Side-chain changes in a minibinder against an HNH endonuclease

The target is an HNH endonuclease from Pseudomonadaceae, possibly a single domain of it: MSTSIVEFTDNGQDFLHWVVDAEGVVIDSRPFQADVWKGLKVTNLAKLKAGSVIEYRHHGRAGCISHLVRSVVPVVPTEVAVRVNGIAGYVTSSIRGKKVSCTHSDEYAVQQLAKKLFPDRSSTVERVPFKADGHIHSKWRITPEGA

The starting binder has 94 residues: MNRRELKAFVKFIMNEMGQLYRYYKRMGMSDEEIKKELLEFVEDINNSAGLSEEDREFIDEIFEIIWNRLKAGGSVSKLPEVEEKFERYWERKQ

The target's site includes a nonpolar patch (Phe15, Leu16, Phe32, Trp37), the nearby stretch from Ala34 to Val36, and a strand-loop-strand segment from Tyr56 to His67. The binder meets it with two helices. All structures and shifts in binding described here come from computation, and none is measured. Each design is made from, and compared with, the best so far, called the parent.

Q: What does Ala49Pro do in the binder's second helix?

A: Predicted binding is far weaker. Ala49 only grazes target Gln33, yet with proline the binder cannot be placed reliably. Proline lacks a backbone NH and may distort the helix beside binder Ser48, which rests on the target.

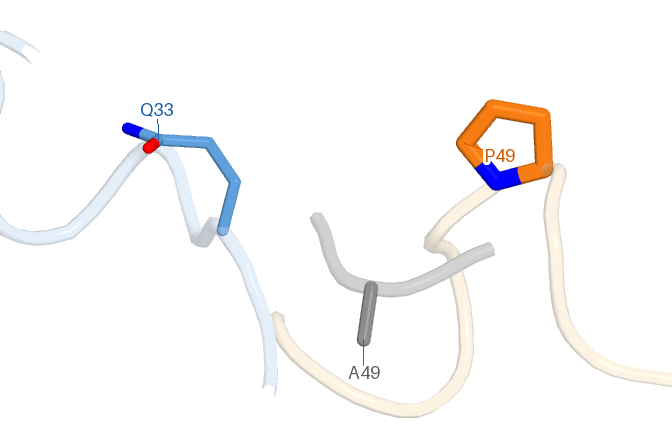
Ala49Pro is overlaid on the parent's pose near target Gln33, with the old side chain gray, the new one orange and the target blue. Here and below, any dashes link polar atoms that lie close in one sampled model; the description keeps to bonds found in a majority of the models.

Q: How does Phe41Tyr, in the same helix, compare?

A: Predicted binding is about the same. Phe41 lies against target His58 and Arg61. Tyrosine adds a hydrogen bond to His58 but gives up Arg61, perhaps an even trade.

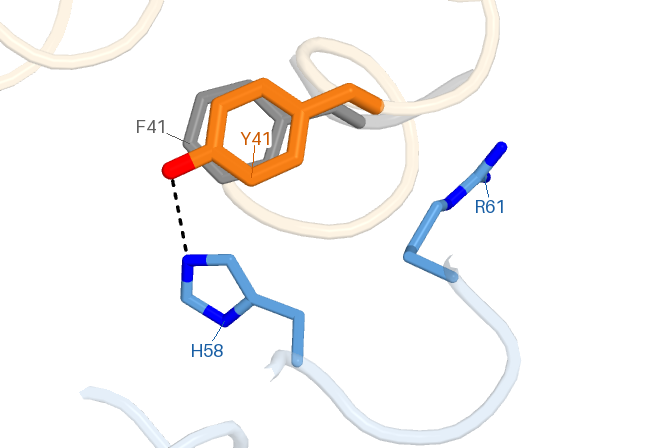
Phe41Tyr is shown with target His58 and Arg61.

Q: What follows from Ser48Asn?

A: The change is computed to be neutral. Ser48 rests on target Ala34 and Asp35, whereas asparagine only skims the stretch from Gln33 to Val36. The looser contact appears to be tolerated.

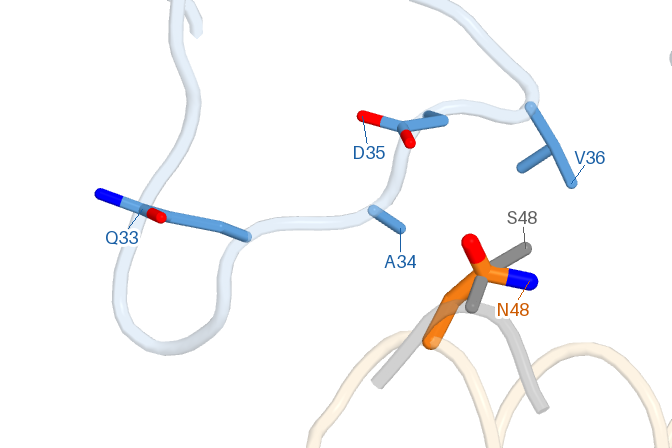
Ser48Asn is shown with target Gln33 through Val36.

Q: How does Phe9Glu fare in the first helix?

A: It gives a far poorer predicted binder. Phe9 sits against target Phe32, and with glutamate no reliable complex emerges. A charge is probably costly against this nonpolar ring.

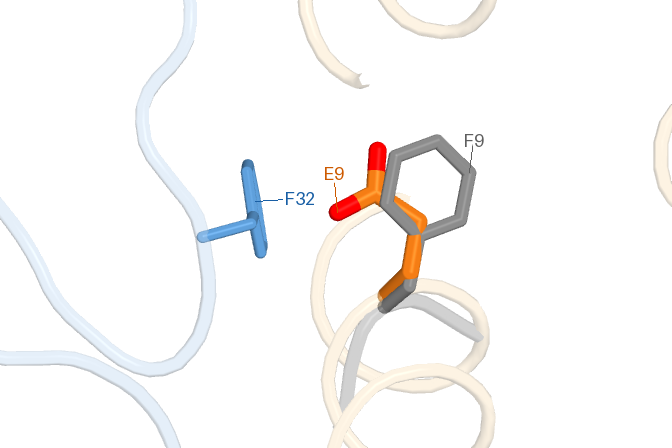
Phe9Glu is overlaid on the parent's pose beside target Phe32.

Q: What is the effect of Glu40Trp in the second helix?

A: Predicted binding hardly moves. A salt bridge to target Arg61 gives way to packing against His58, His59 and Arg61. Binder Glu16 also loses hydrogen bonds to target Tyr56 and His58, so gains and losses may cancel.

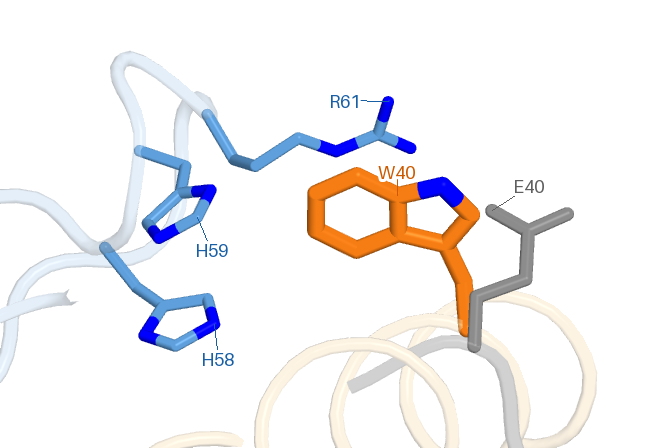
Glu40Trp is shown with target His58, His59 and Arg61.

Q: What about Tyr24Phe in the first helix?

A: It is predicted to bind about as well. The ring shifts from target Gly63 to Ala62, and the hydroxyl seems dispensable in this parent.

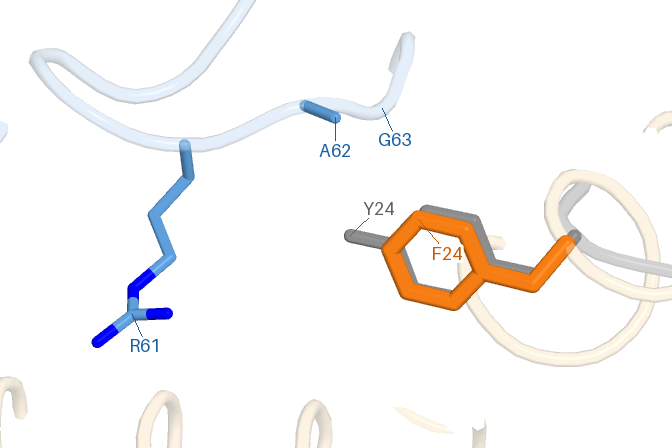
Tyr24Phe is shown with target Arg61, Ala62 and Gly63.

Q: How does Phe9Tyr fare?

A: Predicted binding is essentially unchanged. Tyrosine keeps the packing against target Phe32. Taken with Phe9Glu, this suggests that the ring is what matters here.

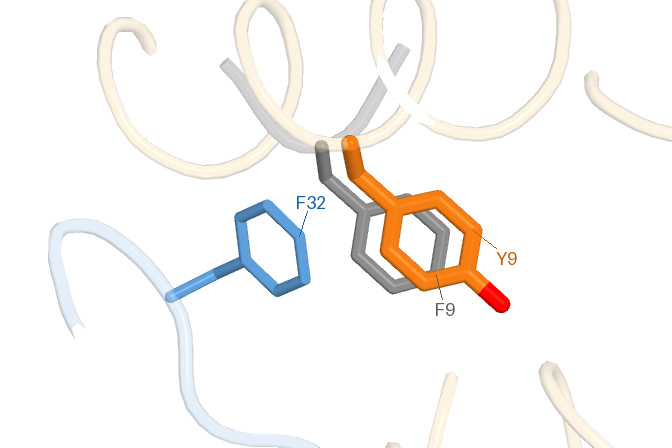
Phe9Tyr is shown with target Phe32.

Q: What does the charge reversal Glu5Lys do?

A: It is computed to be neutral. Both side chains lean on target Pro31 from early in the first helix, a contact that probably does not depend on charge.

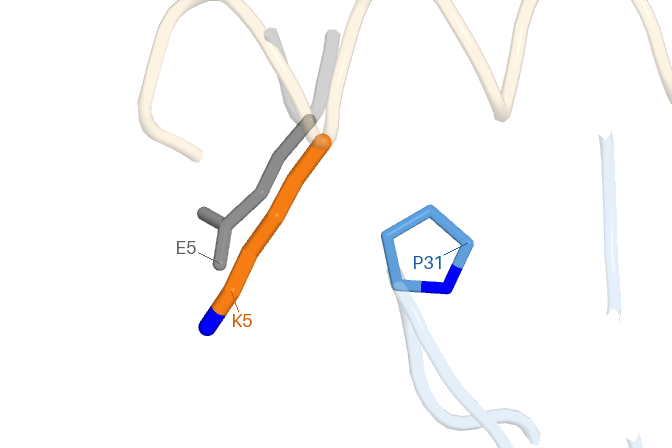
Glu5Lys is shown with target Pro31.

Q: What happens with Phe41Ala?

A: Predicted binding stays level. Alanine scarcely reaches target His58 and Arg61, where the ring packs in the parent. Binder Ile45 shifts from target Val36 to His58, which may compensate.

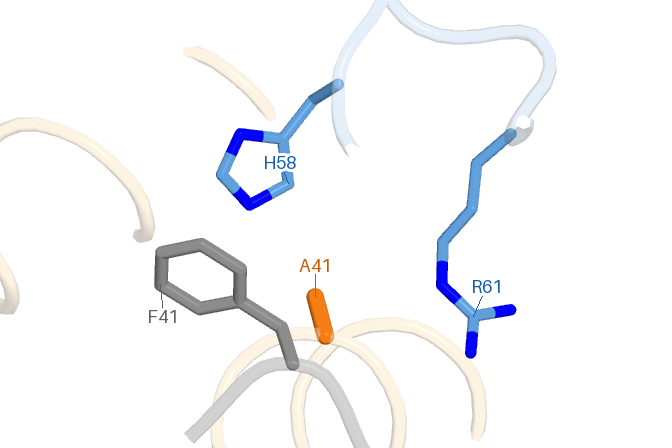
Phe41Ala is shown with target His58 and Arg61.

Q: How does Gln19Val, in the first helix, compare?

A: It is predicted to bind worse. Gln19 lies against target Ile65 and hydrogen-bonds to Ser66, including its backbone. Valine is short and nonpolar, and only brushes Cys64. Binder Glu16 loses its bonds to target Tyr56 and His58, but Glu40Trp tolerates that loss, so the missing Ser66 bonds are the likelier cause.

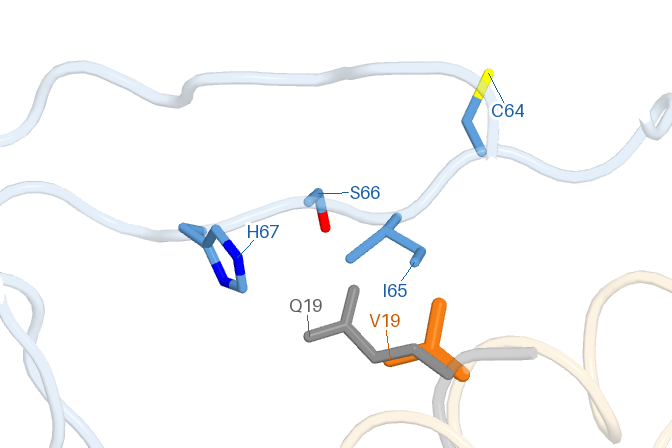
Gln19Val is shown with target Cys64 through His67.

Q: What does the pair Lys11Ala/Phe12Glu do in the first helix?

A: It is computed to be strongly unfavorable, and the binder finds no dependable placement. In the parent, Lys11 forms a salt bridge with target Asp10 and touches Phe15, while Phe12 sits among target Phe15, Leu16, Phe32 and Trp37. Charge in that patch is a plausible cause, but this design cannot separate the two changes.

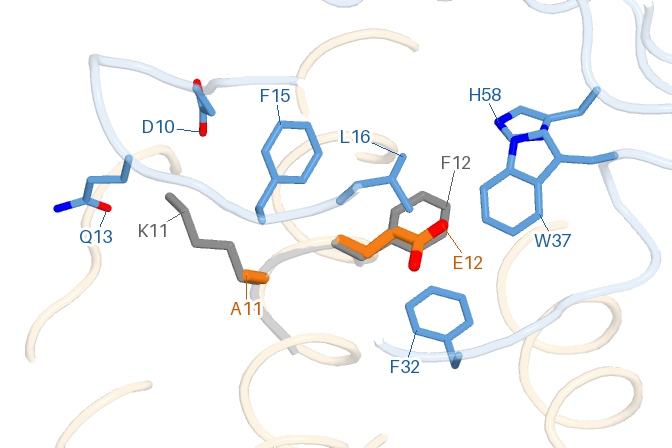
Lys11Ala/Phe12Glu is overlaid on the parent's pose near target Asp10, Phe15, Leu16, Phe32 and Trp37.

Q: And Phe12Asp alone?

A: Predicted binding is far weaker, again with no trustworthy complex. Binder Lys11 remains, so swapping the ring for a carboxylate is enough, probably because the nonpolar patch cannot accommodate a charge. The starting design is still the parent.

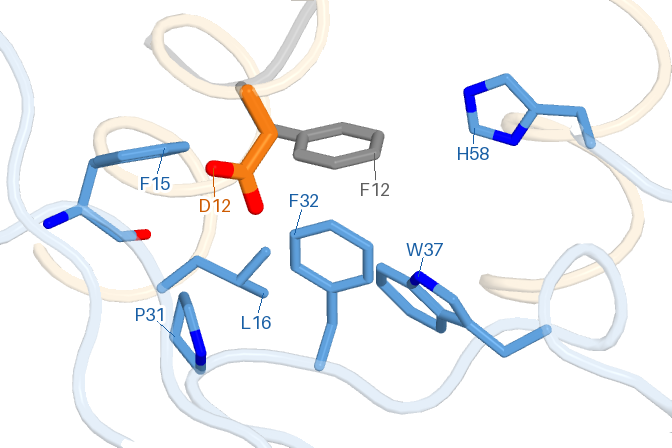
Phe12Asp is overlaid on the parent's pose near target Phe15, Leu16, Phe32 and Trp37.

Q: What comes of Tyr23Gln/Asp44Glu, one change in each helix?

A: This is a better predicted binder, and it becomes the parent. Tyr23 hydrogen-bonds to the target backbone at Ala62, whereas Gln23 does so at Cys64 and lies against Gly63 and Cys64. Glu44 keeps the aspartate's salt bridge to target Arg61, though binder Glu40 loses its own. Binder Ser48 gains hydrogen bonds to the backbone of target Asp35. These backbone bonds may account for the gain, but neither change can be credited alone.

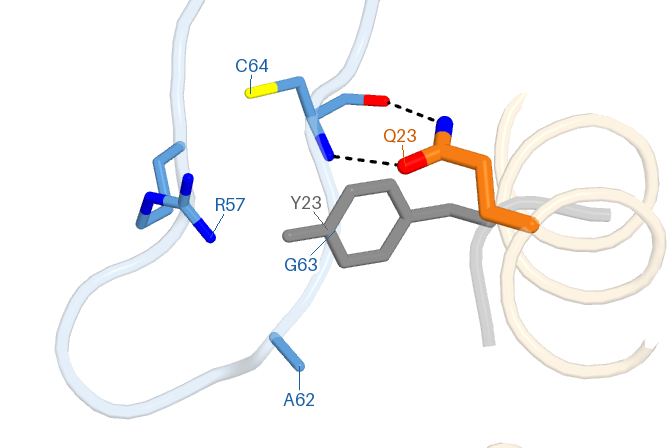
Tyr23Gln is shown with target Arg57, Ala62, Gly63 and Cys64.

Q: What is the effect of Ile45Tyr in the second helix?

A: Predicted binding is stronger, and the change is carried forward. Ile45 packs only against target Val36. Tyrosine also reaches Ala34, Trp37 and His58, hydrogen-bonding to the last two. A large ring with a polar tip seems to suit this partly polar surface, even though binder Glu16 loses its bonds to target Tyr56 and His58.

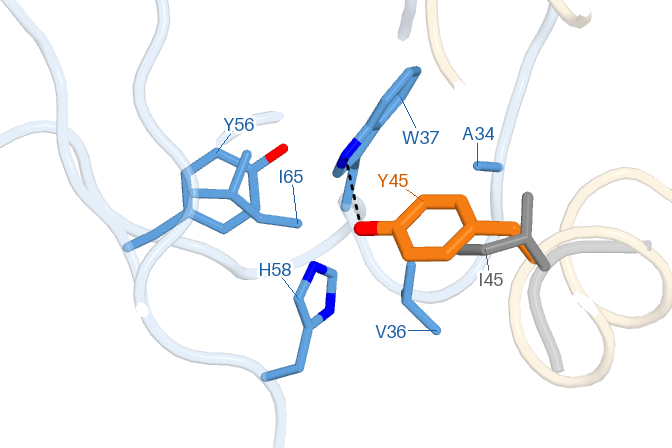
Ile45Tyr is shown with target Ala34, Val36, Trp37, Tyr56, His58 and Ile65.

Q: How does Tyr24Thr/Glu44Trp fare?

A: It is predicted to bind about as well, so the parent stays. Tyr24 only brushes the target loop from Arg61 to Gly63, and threonine makes no lasting contact. Trp44 keeps target Val36 and exchanges the Arg61 salt bridge for packing against His58, possibly an even exchange.

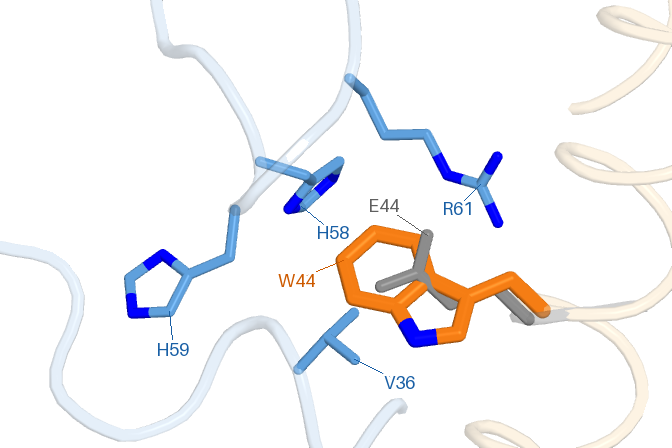
Glu44Trp is shown with target Val36, His58, His59 and Arg61.

Q: What does Met1Leu do at the binder's N-terminus?

A: It is computed to be neutral and is not kept. Met1 touches target Phe32, while leucine holds no steady contact, suggesting that this loop position contributes little.

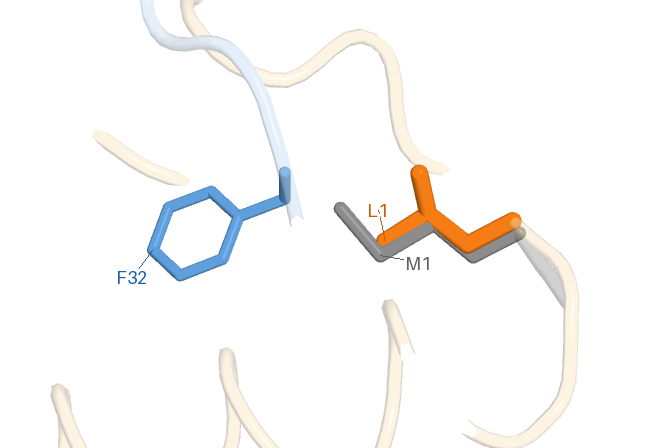
Met1Leu is shown with target Phe32.

Q: What follows from Asn15Phe/Ala49Thr?

A: Predicted binding is little changed, and the parent stands. In the first helix, binder position 15 trades a hydrogen bond to target Asp10 for packing against target Asp10 and Phe15. Thr49 settles against target Phe32 and Ala34, which alanine only grazes. Binder Lys11 loses its salt bridge to Asp10, and the lost polar contacts may offset the added packing.

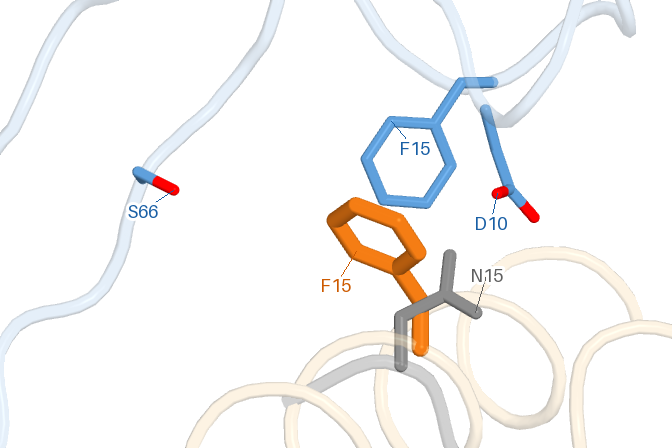
Asn15Phe is shown with target Asp10, Phe15 and Ser66.

Q: How does Glu16Met, in the first helix, compare?

A: The change is computed to be favorable and is kept. Both side chains lie against target Ile65, so the contacts alone do not explain the gain. In this parent Glu16 no longer has its hydrogen bonds to the target, and methionine may avoid the cost of an unpaired charge beside a nonpolar residue.

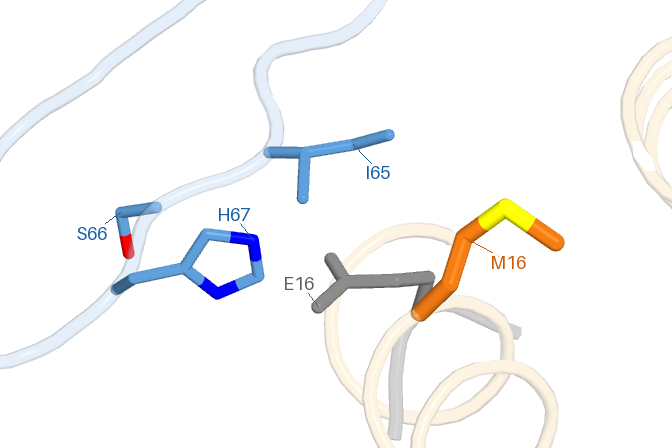
Glu16Met is shown with target Ile65, Ser66 and His67.

The best design overall carries Glu16Met/Tyr23Gln/Asp44Glu/Ile45Tyr. Its interface is modelled with confidence, and it is predicted to bind far better than the start: MNRRELKAFVKFIMNMMGQLYRQYKRMGMSDEEIKKELLEFVEEYNNSAGLSEEDREFIDEIFEIIWNRLKAGGSVSKLPEVEEKFERYWERKQ

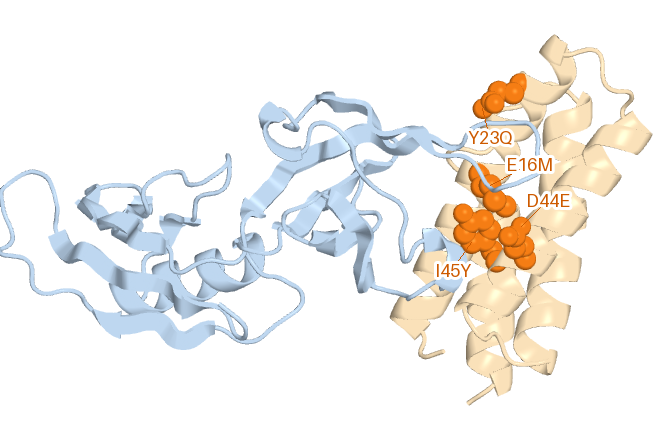
The final complex shows the target in pale blue and the binder in pale orange, with side chains that differ from the start as orange spheres.

Against this target, the predictions favor an aromatic center on the binder: phenylalanine at 12 in the nonpolar patch, phenylalanine or tyrosine at 9 against target Phe32, and tyrosine at 45 reaching target Trp37 and His58. Alongside Tyr45, they prefer methionine to glutamate at 16, next to target Ile65.

They also favor polar side chains that reach the target's backbone, most clearly binder Gln19 at target Ser66. Binder Gln23, at target Cys64, and Glu44, at target Arg61, are supported only as a pair. Binder positions 1, 5, 15, 24, 40, 41 and 48 tolerate the substitutions tried. The predictions argue against acidic residues at 9 or 12, valine at 19 and proline at 49.